Biochemist: The target is a bacterial AtuA-like ferredoxin-fold domain-containing protein.

Its sequence: MLKIKVTLGEIAYARSGDKGSSSNVGIIFINSQIFDWAVKNLTCDVVGNYFSKIALGGVERYLMENLNAINFILKDSLDGGGSESLLNDAQGKTHAQGLLKMKVTIPKEIISNEV

The starting 90-residue minibinder: GEAYFLTVKLPKVVDLSEDELEKIAEKAAKKYVKKQGWKYKKIEVFPFAFPRDDDEGVKAFFFILVVGDDDEDNKAIAVEIEYKAKAKKN

Co-folded model of the target and the binder:
Amino acid sequence: MLKIKVTLGEIAYARSGDKGSSSNVGIIFINSQIFDWAVKNLTCDVVGNYFSKIALGGVERYLMENLNAINFILKDSLDGGGSESLLNDAQGKTHAQGLLKMKVTIPKEIISNEV
Amino acid sequence: GEAYFLTVKLPKVVDLSEDELEKIAEKAAKKYVKKQGWKYKKIEVFPFAFPRDDDEGVKAFFFILVVGDDDEDNKAIAVEIEYKAKAKKN
Repeated sequence: MLKIKVTLGEIAYARSGDKGSSSNVGIIFINSQIFDWAVKNLTCDVVGNYFSKIALGGVERYLMENLNAINFILKDSLDGGGSESLLNDAQGKTHAQGLLKMKVTIPKEIISNEV
Repeated sequence: GEAYFLTVKLPKVVDLSEDELEKIAEKAAKKYVKKQGWKYKKIEVFPFAFPRDDDEGVKAFFFILVVGDDDEDNKAIAVEIEYKAKAKKN
């Protein structure tokens, strides 16, 4: 199976927000095959490690299969998660932009827009 | 966990801000929570995705976290609001 390296931004759309001490990143994948891949590969541990300096209380996730989407909850996040002063390796100013910069290795065949 | 899914279809052409749509989503989620008999400490509403606009109208999405006593008691609701954002006069 041929695999290629892409960013999540090439295969998904994302938006972040915050409430109280938590923040979220909602991510919608362009097709169900990529969503199925993401359920297996974008675990709370993977995303938690990626945001380890921000999500001090860890990461939970909620699957929205009807939308090909996952909402990640970043618990006890710095500055409520929406602060422009947050540091991260992805060069993003928001958690959504940061997540979309994550590089992943994914089977090339599931990136097609076939249903 | 997996989120529950609700759709709210607004029957009239409306011009609503995101804050007004958020209140509609929160109200729908609270009605659902009451119908289910769920107990909770608080309800948190998050923007989930940017609204999508096409020929059939606009879809706005909100994520509601229903916070329970323990993390394993938490529940989630995705709310989709379908509406027409601009008046079209013929």

Where is the site?

Structural biologist: Across the target's strands, including Arg15, Ile28, Tyr62, Met64 and Ile73, and its Glu65 to Leu67 loop. Every structure and outcome here is a prediction, not a laboratory measurement.

Biochemist: In the binder, F5L, F50Y and F63Q replace rings touching target Leu67, Arg15 and the Tyr62/Met64 patch, respectively. How does this mutant rank?

Structural biologist: Below the start, with no reliable predicted pose. Polar glutamine may suit that hydrophobic patch poorly.

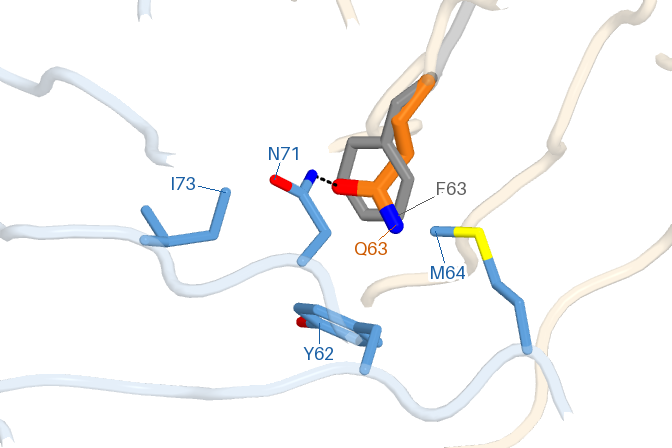
F63Q near target Tyr62 and Met64, with the old side chain gray, the new orange and the target blue. The close-ups each come from a single predicted structure, whose polar contacts are dashed; the text goes by what most predictions agree on, which may be fewer bonds.

Biochemist: P47R, A49Q, F50E and F63Y change contacts with target Arg15, Ile28 and Tyr62. How does binding look?

Structural biologist: Very poor: predicted binding deteriorates sharply, and the pose is uncertain. Binder Arg47 might repel target Arg15.

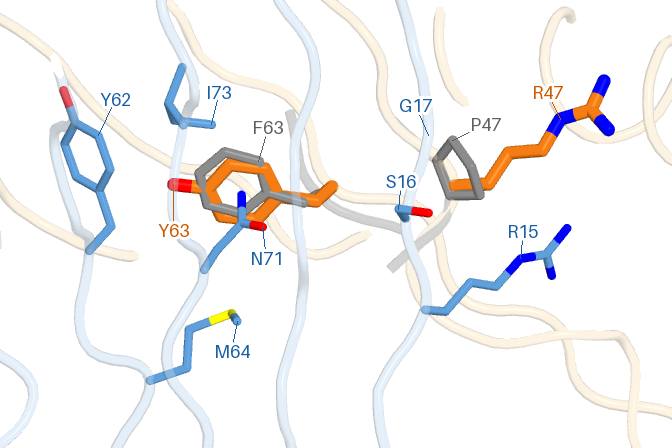
F63Y and P47R near target Tyr62 and Arg15.

Biochemist: E2L and A49P sit by target Leu63 and Ile28; I24V and V33A lie outside the interface. Gain, loss or neutral?

Structural biologist: Neutral, as modelled. Binder Leu2 and Pro49 add packing without evident benefit, so the start remains the parent.

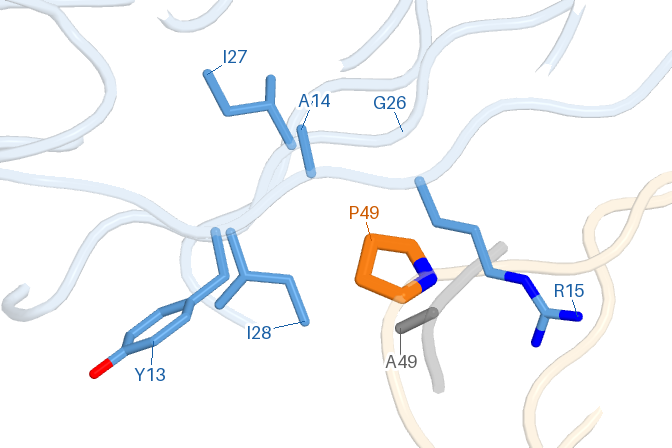
A49P near target Arg15 and Ile28.

Biochemist: E2R, F46Y and F48I alter residues by target Leu63, Ile73 and Gly26, respectively, alongside noncontacting V13E. Should binding change?

Structural biologist: For the better, predictions say, making this the parent. Binder Arg2 forms a salt bridge with target Glu65, which may help, while Tyr46 and Ile48 still cover target Ile73 and Gly26.

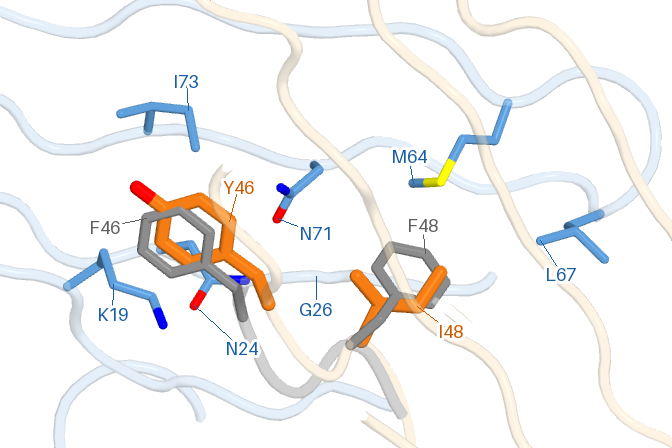
F48I and F46Y near target Gly26 and Ile73.

Biochemist: R2M and F63R replace that bridge and the ring on target Tyr62 and Asn71. Is this mutant stronger?

Structural biologist: No, it is predicted far weaker, without a dependable pose. Burying a charge is probably costly.

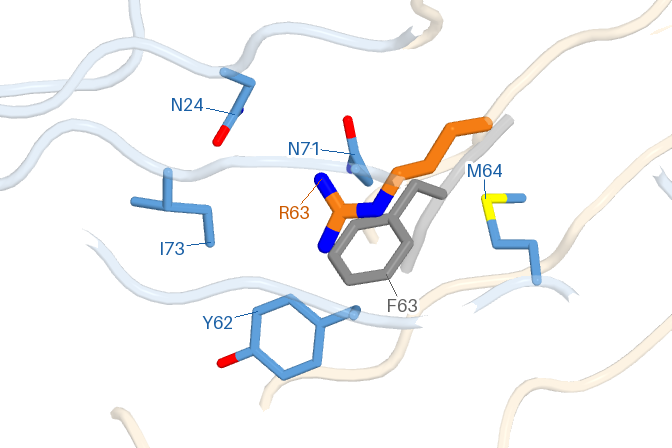
F63R near target Tyr62 and Asn71.

Biochemist: R2N, F5E and I48Q change partners of target Glu65, Leu67 and Met64. Where do they rank?

Structural biologist: Below the parent in predicted binding. Binder Glu5 and Gln48 hydrogen-bond to target Asn66 and Asn71, apparently too little to repay the lost bridge and hydrophobic surface.

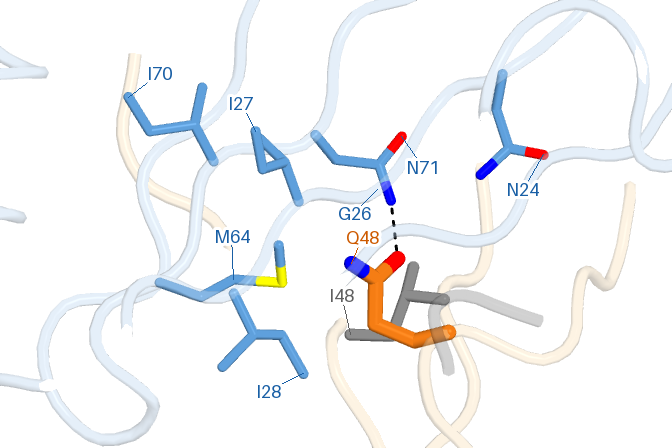
I48Q near target Met64 and Asn71.

Biochemist: E18R reverses a charge paired with target Arg15, while F63V and L65G shrink residues on target Tyr62. What is the outlook?

Structural biologist: Expected binding falls steeply, with no trustworthy pose. Repulsion and uncovering Tyr62 are both plausible causes.

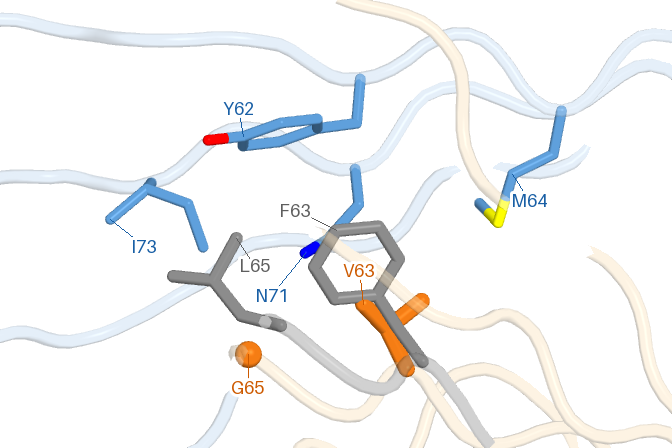
F63V and L65G near target Tyr62.

Biochemist: G1V, R2M, F50Q and F63T affect contacts with target Arg61, Glu65, Arg15 and Tyr62, respectively. Your label?

Structural biologist: A large predicted loss. The Arg61 backbone bond and Glu65 bridge disappear, and binder Thr63 seems too small to reach target Tyr62.

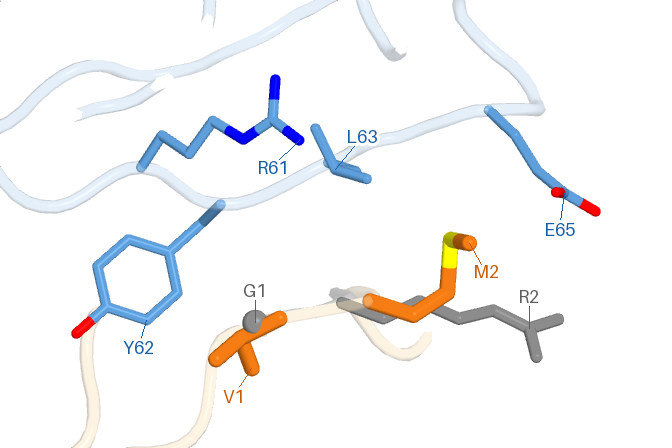
G1V and R2M near target Arg61 and Glu65.

Biochemist: E22W replaces a bridge to target Lys19, P47L and F50S alter packing on target Arg15, and L65M on target Tyr62. Does binding stay intact?

Structural biologist: It is predicted to worsen. Binder Ser50 hydrogen-bonds to Arg15, but losing the bridge and binder Tyr46's contact with target Ile73 may outweigh that.

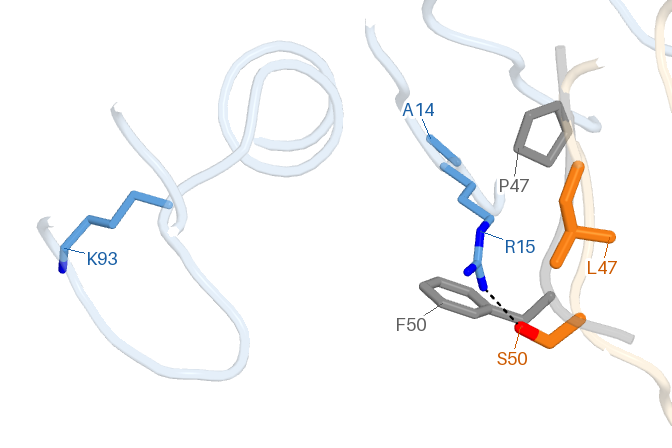
P47L and F50S near target Arg15.

Biochemist: F5P and F50L remove rings from the target's Asn66/Leu67 loop and Arg15. Is that a stronger binder?

Structural biologist: Yes, by prediction, and it becomes the parent. Both positions touch less, but binder Val45 gains a backbone bond to target Lys19, and binder Ile48 and Phe61 reach target Ile28. Perhaps the sheet seats better.

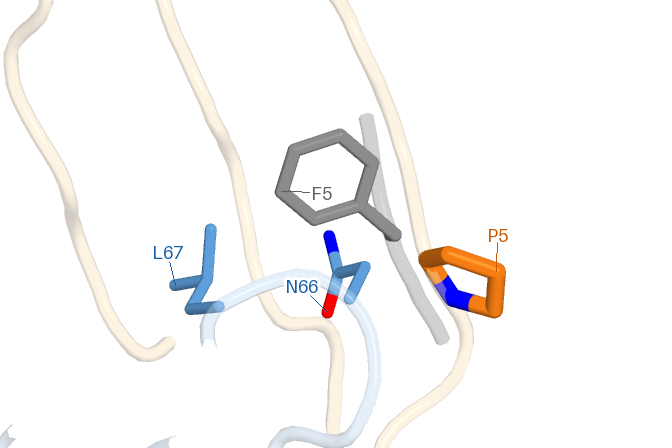
F5P near target Asn66 and Leu67.

Biochemist: R2I replaces the bridge to target Glu65, A49L a residue grazing target Ile28, and F61Y a ring on target Ile28 and Leu67. How do they rank?

Structural biologist: Above the parent in predicted binding, so all three carry forward. Binder Ile2 rests on target Leu63, Leu49 meets target Ile28, and Tyr61 keeps both partners. Fuller hydrophobic packing may explain it.

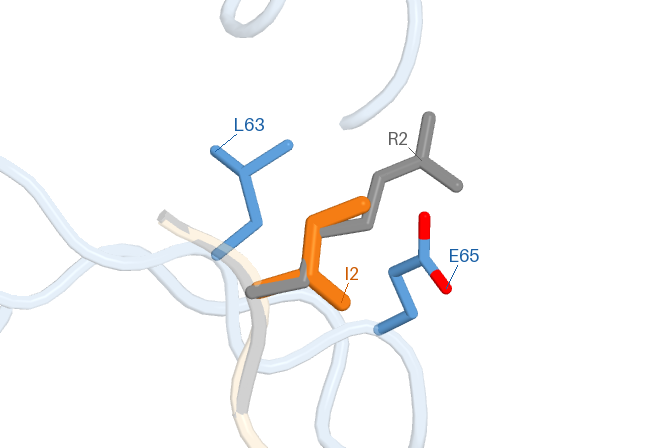
R2I near target Leu63 and Glu65.

Biochemist: V45Y, Y46H, F63Y and A78Y change neighbours of target Lys19, Ile73, Tyr62 and Met64, respectively. How do they look?

Structural biologist: Poor, with much weaker modelled binding. Binder His46 hydrogen-bonds to target Asn24 but misses Ile73, and binder Tyr63 leaves target Met64. Lost packing probably dominates.

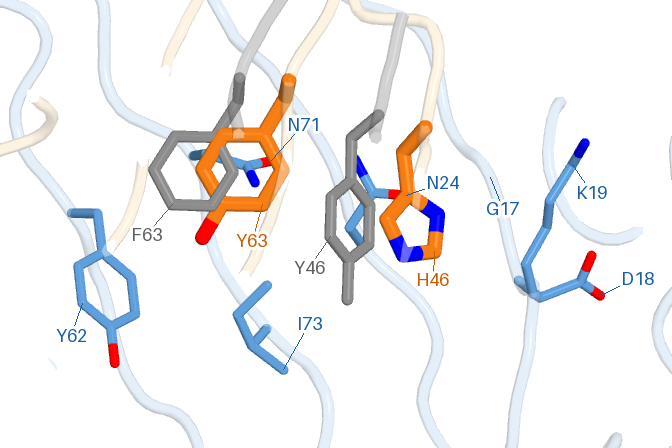
Y46H and F63Y near target Asn24 and Tyr62.

Biochemist: Y46W, I48F and Y61Q replace residues on target Ile73, Gly26 and Ile28. Gain, loss or neutral?

Structural biologist: A large computed loss. Binder Phe48 touches more, but Trp46 and Gln61 let go of target Ile73 and Ile28, which may matter more.

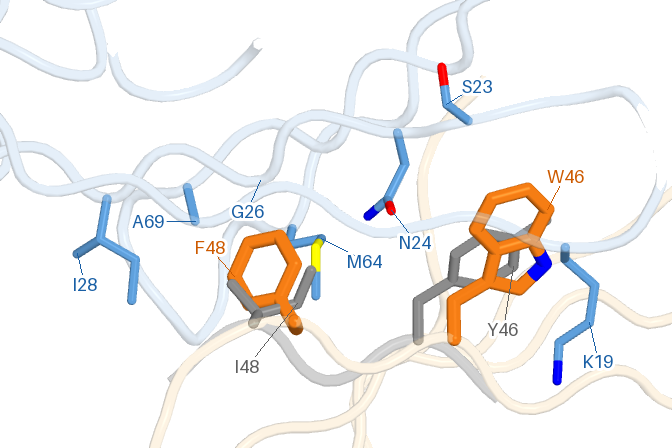
I48F and Y46W near target Gly26 and Lys19.

Biochemist: V45E, I48M and D71N involve a backbone bond to target Lys19, packing on Met64 and a bridge to Lys75. Should I expect a change?

Structural biologist: Expect much weaker binding. The first two keep their partners, but the bridge goes, and binder Tyr46 leaves target Ile73. Either could contribute.

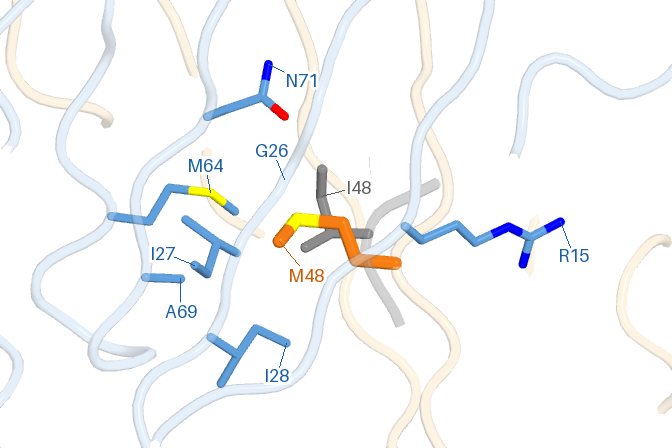
I48M near target Gly26 and Met64.

Biochemist: I2R and L65Y replace side chains on target Leu63 and Tyr62. Is this mutant stronger?

Structural biologist: No, weaker in prediction, despite a restored bridge to target Glu65 and a hydrogen bond to target Glu60. Binder Tyr46 loses target Ile73, possibly because the bulkier residue 65 disturbs the fit.

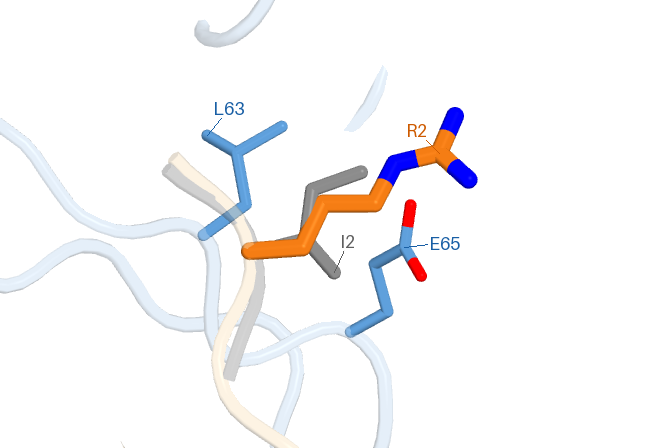
I2R near target Leu63 and Glu65.

Biochemist: V45Y sits at the backbone bond to target Lys19; I48L and Y61L replace residues on target Ile28. Where does this rank?

Structural biologist: Far below the parent, as computed. Neither leucine reaches Ile28, and binder Glu18 loses its bridge to target Arg15. Shape appears to matter beyond hydrophobicity.

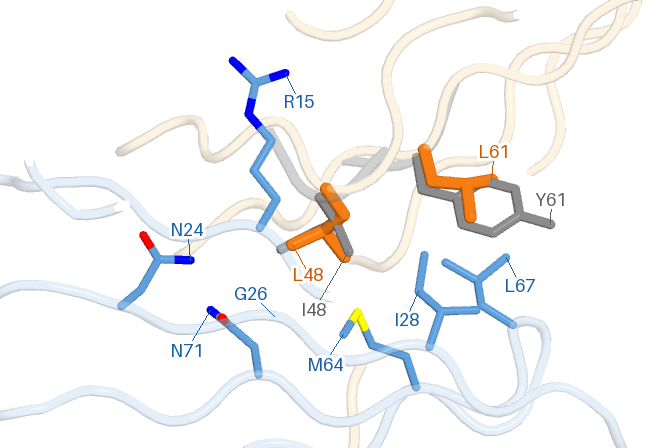
I48L and Y61L near target Ile28 and Leu67.

Biochemist: A3L sits at a backbone bond to target Leu63, I48M and L49S on target Ile28, and E80N on target Leu67. How does binding look?

Structural biologist: Much poorer in the prediction. The pose shifts and both backbone bonds to Leu63 vanish, perhaps because binder Leu3, now against target Met64, displaces the N-terminus.

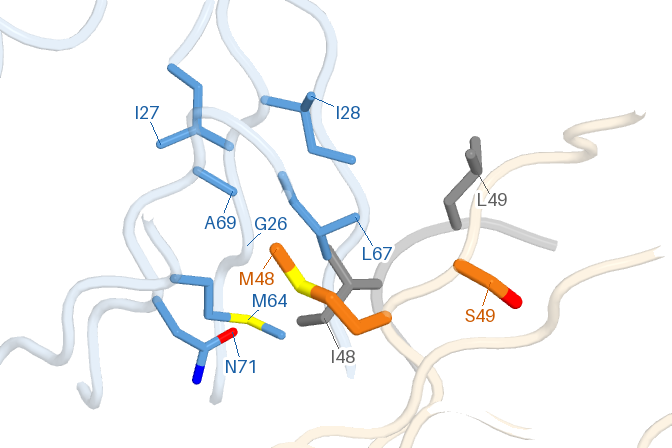
I48M and L49S near target Ile28 and Met64.

Biochemist: I2H, Y46T, L50Y and F63I alter packing on target Leu63, Ile73, Arg15 and Tyr62. Which label applies?

Structural biologist: A large predicted loss. Binder His2 hydrogen-bonds to target Glu65, but the other three lose those partners, suggesting that smaller residues cannot replace the rings at 46 and 63.

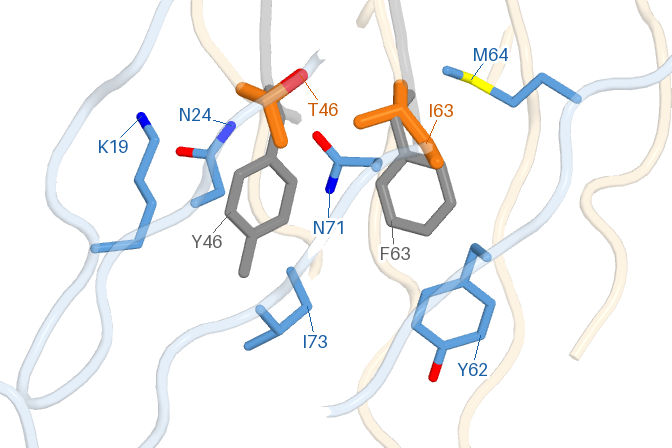
F63I and Y46T near target Tyr62 and Ile73.

Biochemist: L65Y enlarges a residue on target Tyr62, and A78V one touching target Met64, Asn66 and Leu67. Does binding change?

Structural biologist: Greatly for the worse, as modelled. Binder Tyr65 hydrogen-bonds to target Glu60, but Val78 keeps only target Met64. Added bulk may push the target's loop away.

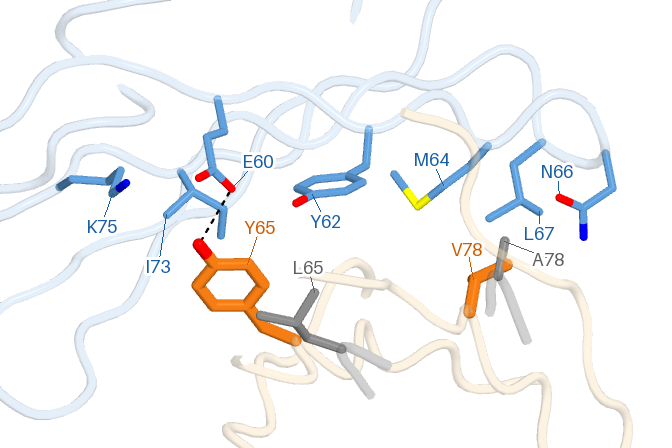
A78V and L65Y near target Met64 and Glu60.

Biochemist: Which design is best overall?

Structural biologist: The one carrying E2I, F5P, V13E, F46Y, F48I, A49L, F50L and F61Y. It has a confidently modelled interface and is predicted to bind far better than the start.

Its sequence: GIAYPLTVKLPKEVDLSEDELEKIAEKAAKKYVKKQGWKYKKIEVYPILLPRDDDEGVKAYFFILVVGDDDEDNKAIAVEIEYKAKAKKN

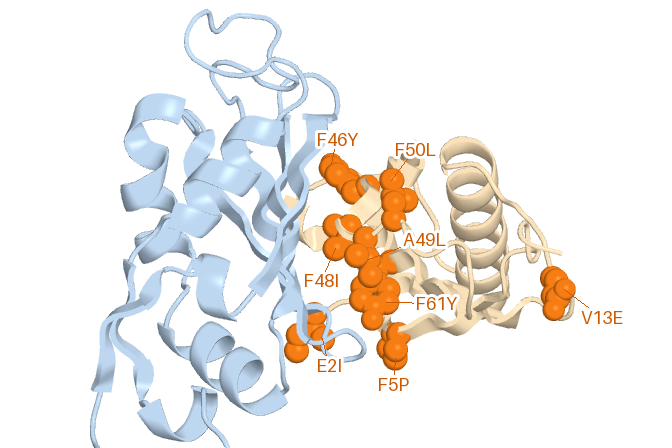
The final complex, with the target pale blue, the binder pale orange and changed side chains as orange spheres.

Biochemist: What does this target want from a binder?

Structural biologist: The predictions favor closely fitted, mostly hydrophobic packing, though no substitution is tested alone. That means binder Phe63 on target Tyr62 and Met64, binder Tyr46 reaching target Ile73, and binder Ile48, Leu49 and Tyr61 around target Ile28. At the edges, they favor N-terminal backbone pairing with target Arg61 and Leu63, and salt bridges from binder Glu18 and Asp71 to target Arg15 and Lys75.

They argue against replacing binder Phe63, Tyr46, Ile48 or Leu65, enlarging binder Ala3 or Ala78, or trading central packing for side-chain hydrogen bonds.